A protein surface built largely of β-strands poses a mixed chemical problem. Its backbone needs well-aligned hydrogen-bond partners, its nonpolar side chains favor burial, and the charges scattered among them resist being stripped of water. Such a site, on a Tat pathway signal sequence domain protein from Cohaesibacter (possibly a single domain of it), was the target for a 75-residue minibinder. All structures and binding outcomes here were computed, not measured.

Target sequence: MRTLIFSTVVSCLTLIQPALAQQGGSLDLELNNSVQHDGVCRLSFMVRNGLTVPVKDVGLEVVLLNKDGLAQDFMMLRTGELIKGKRRVRQFDLPDVSCGDIGEILINDVADCQGEGLSPANCLAVLSASSRTSIKLGL

Starting binder sequence: MEFEFTLNVYPFKNDNIVFYTLEIIVSEKGNPDREMIFIFKVSPDKEEALKLAEEFAKYAEEFFKKYYEERKKKQ

The two are predicted to dock like this:
Amino acid sequence: MRTLIFSTVVSCLTLIQPALAQQGGSLDLELNNSVQHDGVCRLSFMVRNGLTVPVKDVGLEVVLLNKDGLAQDFMMLRTGELIKGKRRVRQFDLPDVSCGDIGEILINDVADCQGEGLSPANCLAVLSASSRTSIKLGL
Amino acid sequence: MEFEFTLNVYPFKNDNIVFYTLEIIVSEKGNPDREMIFIFKVSPDKEEALKLAEEFAKYAEEFFKKYYEERKKKQ
């Protein structure tokens, strides 16, 4: 009787509901800083893995909107590895981009999300975006 | 000091339009946490994106040698 209880509990709890990070978890993306170096705009993102599983990588399809809200540039930004519960700063250098011309960075889609039980759709569903700069970071 | 260069070309798919992003990751060998990630705006022309990647690879070592030498002079 005790042996059957162990088997049932282990089998039921660990494998059937790896539903992404559950409702309480999030992937937090914050545009933390923007710095102009000549013709290069450096964007610093604070990325936090609030999920219950490690994230090997997230591919974000983003659009740079100018200050009139018009789409200018389309690009892919990748987070790299995100250890669960950890914050990490990722810096992207955008040559031939003036930070002052960017009104908003729109996260147009999650193109890729790598980790156990992760998919583009469920990572998008738990993505949170914010900005500490004059440049908006939108979903 | 030796650097590794990783060049990636990503399609950005809109319903009717495909654009390309050129990502260049420059990392110091033996120190994977010290990297710079360059994101280039490229046209929807894949051949143009690949041509830019080849041109960058041609000049990348000289560009980053100059960049790091200038930062050392400020010490």
């Amino acid at each position: 009787m005790r042996t059957l209880i162990f088997s049932t509990v282990v089998s039921c709890l660990t494998l059937i509901q790896p539903a992404l990070a559950q409702q309480g978890g999030s992937l937090d993306l914050e545009l933390n800083n923007s710095v102009q170096h000549d013709g290069v705009c450096r964007l610093s993102f604070m990325v936090r893995n609030g999920l219950t599983v490690p994230v090997k990588d997230v591919g974000l399809e983003v659009v740079l909107l100018n200050k009139d809200g018009l789409a200018q540039d389309f690009m892919m930004l990748r987070t790299g590895e995100l250890i669960k519960g950890k914050r990490r700063v990722r810096q992207f250098d955008l040559p031939d981009v003036s930070c002052g011309d960017i009104g908003e960075i729109l996260i147009n889609d999650v193109a890729d999300c790598q980790g156990e039980g992760l998919s583009p759709a469920n990572c998008l569903a738990v993505l949170s975006a914010s900005s500490r700069t004059s440049i908006k970071l939108g979903l | 000091m030796e650097f590794e260069f990783t060049l990636n070309v990503y399609p950005f798919k809109n319903d009717n339009i495909v654009f390309y992003t050129l990502e260049i990751i420059v990392s110091e060998k033996g120190n994977p946490d010290r990297e710079m990630i360059f994101i280039f705006k490229v046209s929807p022309d894949k051949e143009e994106a690949l041509k830019l990647a080849e041109e960058f690879a041609k000049y990348a070592e000289e560009f980053f040698k100059k960049y790091y030498e200038e930062r050392k002079k400020k010490q």

Mutations always refer to the binder. Each variant was made from, and compared with, the best design so far, called the baseline.

## Variant 1: F12H/F19Y/Y67N

These mutations fell in the binder's first strand, second strand and helix, respectively. The starting design could not be placed reliably on the target, so the old residues had no assignable contacts. Predicted binding was about unchanged, and the baseline stayed. H12 lay against target F74 and M76, N67 met target H37, and Y19 found no consistent partner.

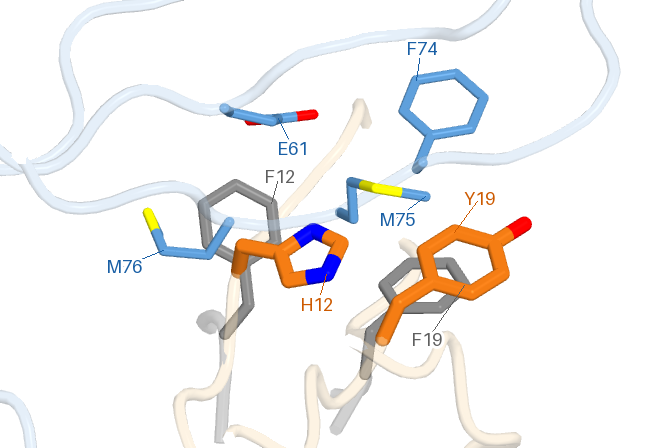
F12H/F19Y near target E61, F74, M75 and M76, with the old binder laid onto the new pose, old side chains gray, new ones orange and target residues blue. In every panel, a dashed line is a polar contact in that particular model; the discussion ignores those that don't recur across predictions.

## Variant 2: E35G

This mutation removed an acidic side chain, with no known partner, from the third strand. It made little difference to predicted binding and was not retained. The binding mode remained uncertain.

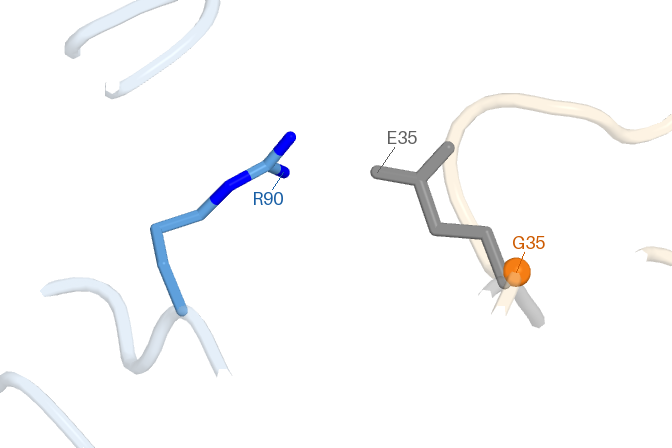
E35G with target R90.

## Variant 3: F12R

A flexible cation replaced the first-strand phenylalanine, whose contacts were still undefined. The variant was a poorer predicted binder and was dropped. Without a dependable model of either complex, contacts could not explain why.

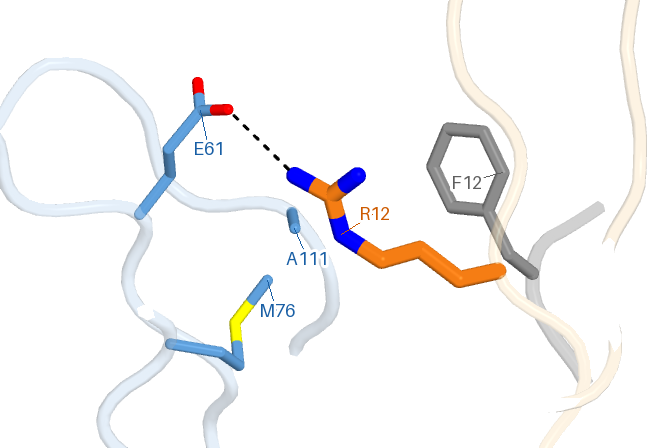
F12R near target E61, M76 and A111, with the old binder laid onto the new pose.

## Variant 4: Y10E/P11L/I39M

Two first-strand mutations added a charge and removed a proline, while a third straightened a branched side chain in the third strand. None of the old residues had established contacts. The combination was predicted to diminish binding and was discarded. Its placement was also unresolved, leaving the cause unknown.

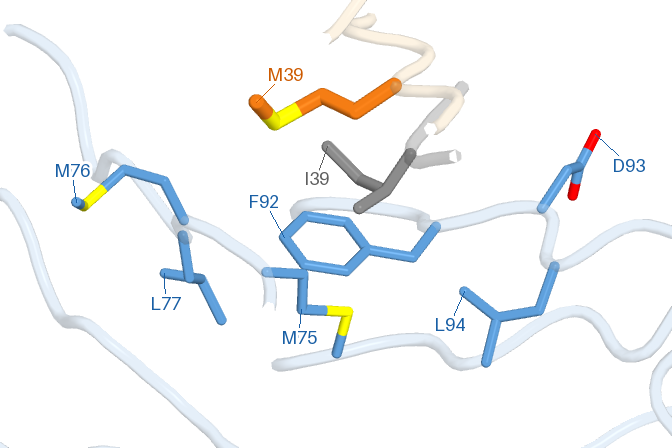
I39M beside target M75, L77, F92, D93 and L94.

## Variant 5: Y10E/F12M/T21Y

Here the first strand lost two aromatic rings and the second gained one, again at positions without defined partners. This variant was expected to be a weaker binder, so the starting design remained the baseline. It shared Y10E with variant 4, but neither isolated that mutation or gave interpretable contacts.

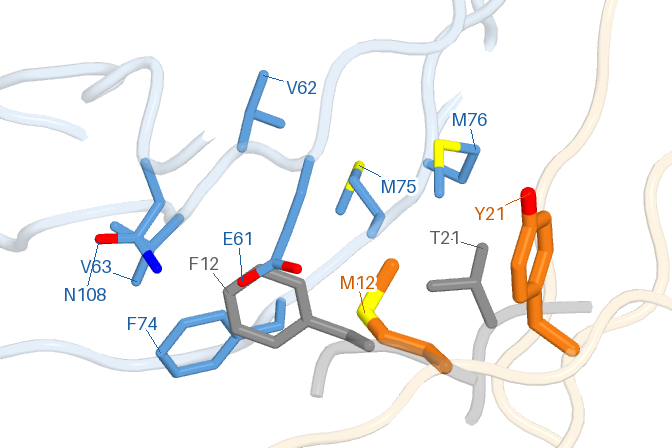
F12M/T21Y near target E61, V63, F74, M75 and M76.

## Variant 6: I37T

A third-strand isoleucine with no assignable contacts became threonine, which is also β-branched but smaller and more polar. The mutation was predicted to boost binding greatly, and the variant became the baseline.

The complex now had a well-defined arrangement. T37 rested against target F92 and formed a backbone-to-backbone hydrogen bond with target D93, as did binder I39, suggesting strand pairing between the proteins. Because these bonds use the main chain, threonine's contribution was probably indirect: it may have preserved the strand's shape while fitting more easily beside F92.

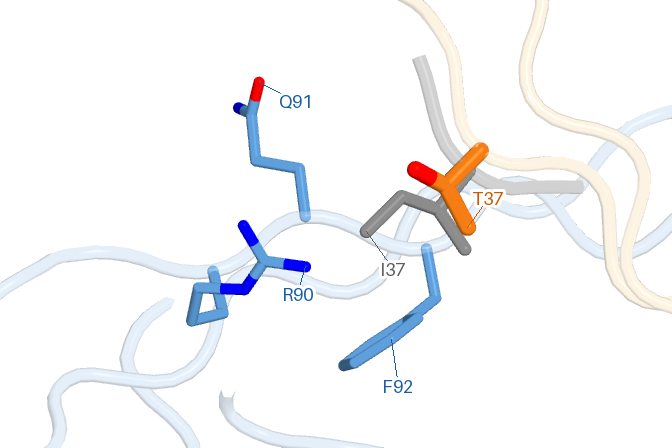
I37T with target R90, Q91 and F92.

## Variant 7: F12E/I39M/Y59N

In the new baseline, F12 touched target E61, F74 and M75. I39 sat among target M75, L77, F92 and L94 while bonding to the D93 backbone, and helical Y59 covered target V40 and P95. The triple mutant was a far poorer predicted binder and was rejected.

It no longer docked reliably. Glutamate may have repelled target E61, methionine may have fitted the hydrophobic cluster less well, and asparagine offered little surface to replace a ring. These possibilities could not be separated.

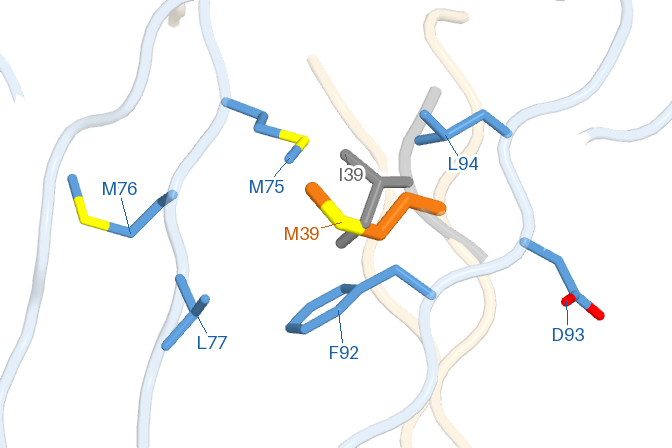
I39M among target M75, L77, F92, D93 and L94.

## Variant 8: Y10I/F38Y

Y10 lay along target M76 and R78, and F38, in the third strand, lay against target D93 and P95. Together the mutations were predicted to diminish binding sharply, and neither was kept. The defined binding mode disappeared. Isoleucine may have lacked tyrosine's reach, or the added hydroxyl at position 38 may have crowded the paired strands.

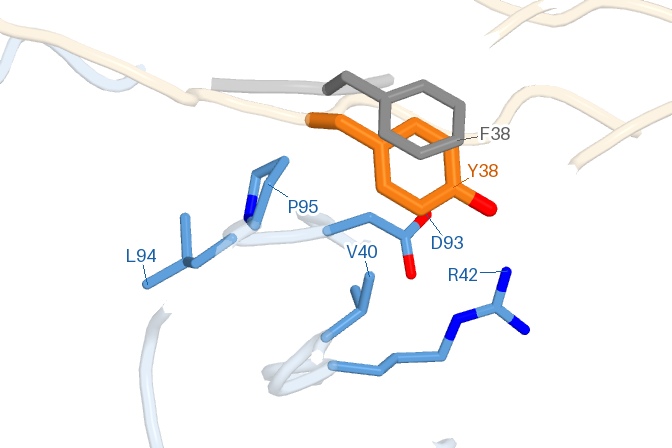
F38Y near target V40, R42, D93 and P95, with the variant laid onto the earlier design's pose.

## Variant 9: N14Y/Y59W

Both mutations enlarged interface residues: first-strand N14 touched target F74, and helical Y59 touched target V40 and P95. The variant was expected to be a stronger binder and became the baseline.

Y14 and W59 kept the same partners. Broader aromatic faces probably covered these nonpolar groups more fully, although the gain could not be assigned to either mutation alone.

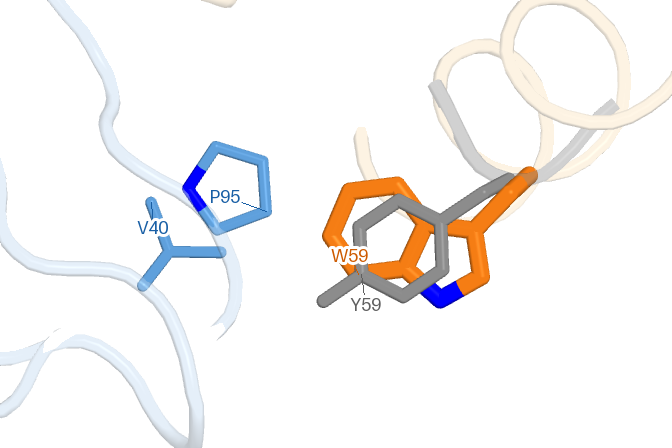
Y59W with target V40 and P95.

## Variant 10: L52K

Helical L52 had no persistent contact with the target. Replacing it with lysine left predicted binding essentially level, and the baseline stood. K52 also stayed clear of the target, which probably explained the indifference. Elsewhere, binder E70 came near the like-charged target D38.

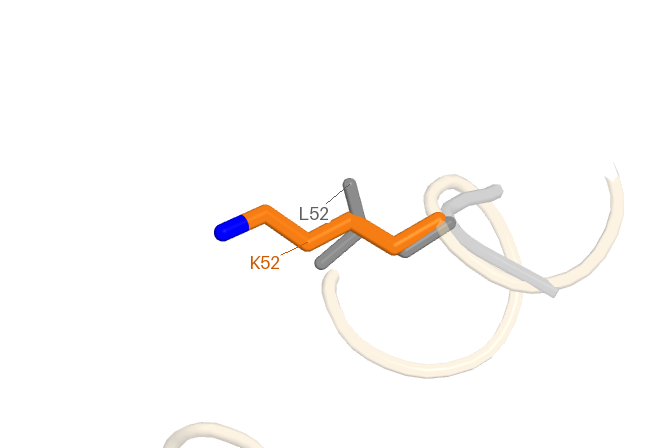
L52K, with no target residue close enough to be drawn.

## Variant 11: K13R

First-strand K13 only grazed target E61. The arginine variant was neither a better nor a poorer predicted binder and was not adopted. R13 was similarly peripheral, so exchanging one cation for another apparently added little. Binder E70 again approached target D38.

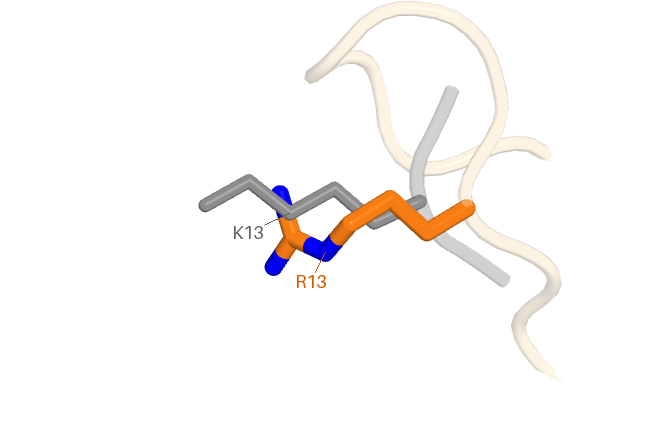
K13R, shown without target residues because none lay close enough.

## Variant 12: F19Y

This mutation added a hydroxyl to a second-strand ring that lacked a stable target partner. Expected binding stayed much the same, as did the baseline. Y19 reached target F74, and binder F12 gained contact with target M76, but these additions brought no evident advantage.

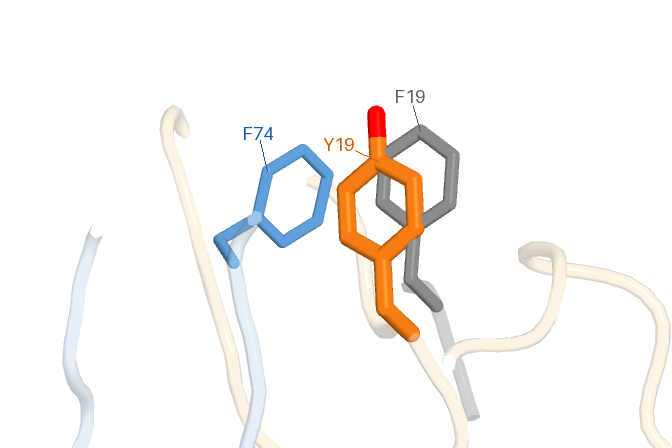
F19Y with target F74.

## Variant 13: F12A/K13R/M36L

F12 contacted target E61, F74 and M75, whereas K13 brushed target E61 and third-strand M36 skimmed target R42 and D93. This variant was expected to be a much weaker binder and was discarded.

No reliable complex emerged. K13R had been neutral alone, which pointed toward the lost ring, the branched leucine next to the pairing segment, or an interaction among the mutations.

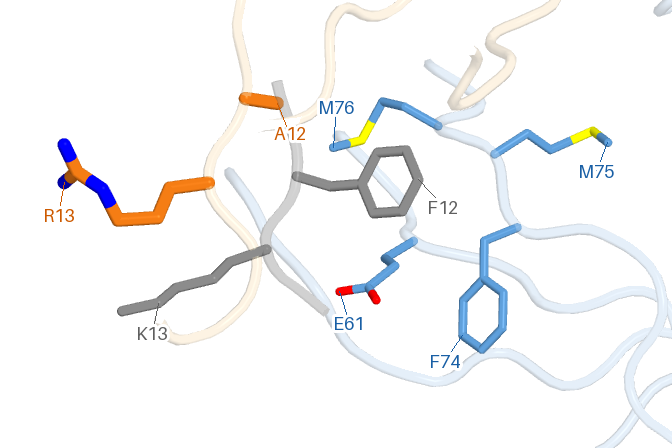
F12A/K13R near target E61, F74, M75 and M76, with the variant laid onto the earlier design's pose.

## Variant 14: R71L/K74Q

Near the end of the binder's helix, R71 hydrogen-bonded to target H37, while K74 had no regular partner. Removing both charges had no appreciable effect on predicted binding, and the baseline was kept. Neither new residue engaged the target, suggesting that the R71 hydrogen bond was dispensable.

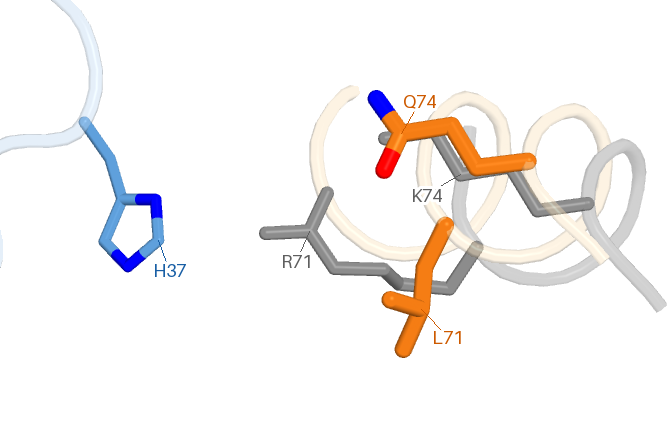
R71L/K74Q with target H37.

## Variant 15: F38V/R71G

These mutations shortened F38, which leaned on target D93 and P95, and removed the R71 side chain that bonded to target H37. The result was a far poorer predicted binder, and it was set aside.

Its position on the target became uncertain. Since R71 had been replaceable in variant 14, losing the F38 ring was a plausible cause, though glycine could also have destabilized the helix.

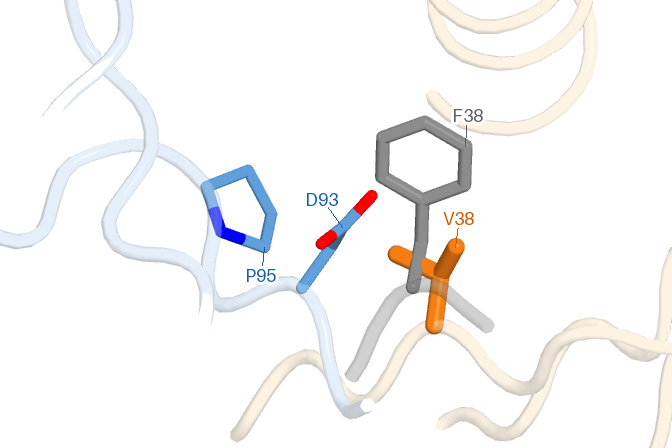
F38V with target D93 and P95.

## Variant 16: F12A/V18I/V42P

F12 touched target E61, F74 and M75, while neither second-strand V18 nor loop residue V42 made lasting contact. The combination was predicted to boost binding, and all three mutations entered the baseline.

A12 sat against target M75 and M76, P42 met target F74, and I18 remained outside the interface. Binder K13 gained a backbone hydrogen bond to target E61, and binder K41 now touched target D96 and bonded to its backbone. Alanine may have allowed a closer approach while proline stiffened the loop and took over contact with F74. No mutation was isolated, but the contrast with variant 13 showed that the outcome with A12 depended on the accompanying changes.

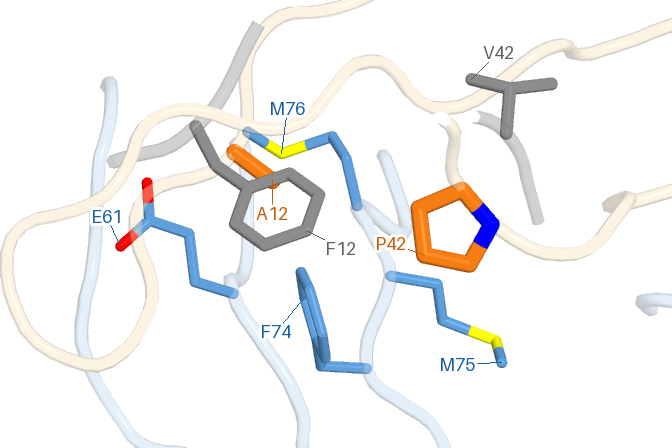
F12A/V42P with target E61, F74, M75 and M76.

## Variant 17: K13R/F19Y/M36L

K13 now held its backbone hydrogen bond to target E61, F19 lay against target F74, and M36 lightly touched target R42 and D93. The mutations were predicted to diminish binding greatly and were not carried forward.

R13 merely grazed E61, while Y19 and L36 kept their predecessors' partners. Binder Y67 gained contact with target R42, but binder A12 lost target M76, Y14 lost target V63, and T21 lost its hydrogen bond to the M76 backbone. The first two strands had apparently loosened against the target. K13R and F19Y had each been neutral in an earlier baseline, casting suspicion on M36L, although the altered interface may have become less tolerant of either.

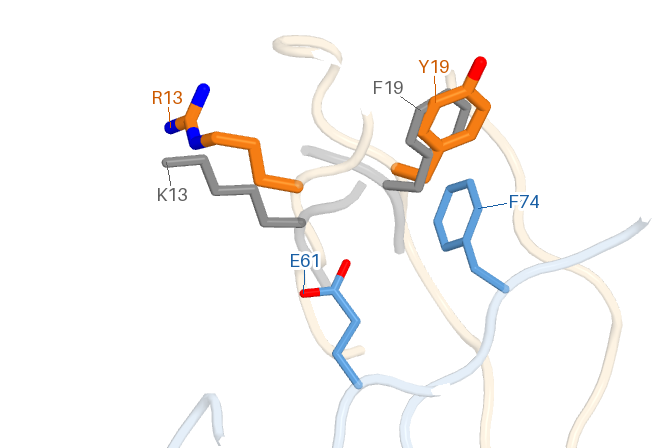
K13R/F19Y with target E61 and F74.

## The resulting design

Variant 16 was the best design overall, carrying F12A/N14Y/V18I/I37T/V42P/Y59W. It was expected to be a far stronger binder than the starting design, and its interface was modelled with confidence.

Final binder sequence: MEFEFTLNVYPAKYDNIIFYTLEIIVSEKGNPDREMTFIFKPSPDKEEALKLAEEFAKWAEEFFKKYYEERKKKQ

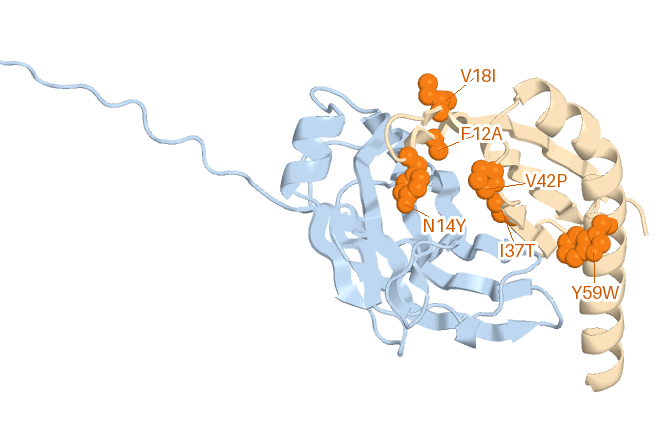
The whole final complex, with the target pale blue, the binder pale orange and side chains that differ from the start shown as orange spheres.

## What the predictions favored

The predictions favored a binder strand paired with the backbone of target D93. Threonine at binder position 37, beside target F92, was the only individually demonstrated gain. Next to it, F38 supplied a ring over target D93 and P95, and I39 a branched hydrophobe among target M75, L77, F92 and L94.

Aromatic residues covered the surrounding surface: binder Y10 on target M76 and R78, Y14 and F19 around target F74, W59 on target V40 and P95, and F63 and Y67 at target H37. A small residue suited binder position 12 when accompanied by I18 and P42. Polar contacts completed the interface, with binder K41 and K66 forming salt bridges to target D73 and D38, and binder K13, T21 and Y67 hydrogen-bonding to target E61, M76 and R42, respectively.

The predictions argued against charge at binder position 12 and against combinations that replaced Y10, M36, F38 or I39, or shrank the ring at position 59, though the evidence for most of these came only from grouped mutations. Changes at helix positions 52, 71 and 74 offered no predicted benefit.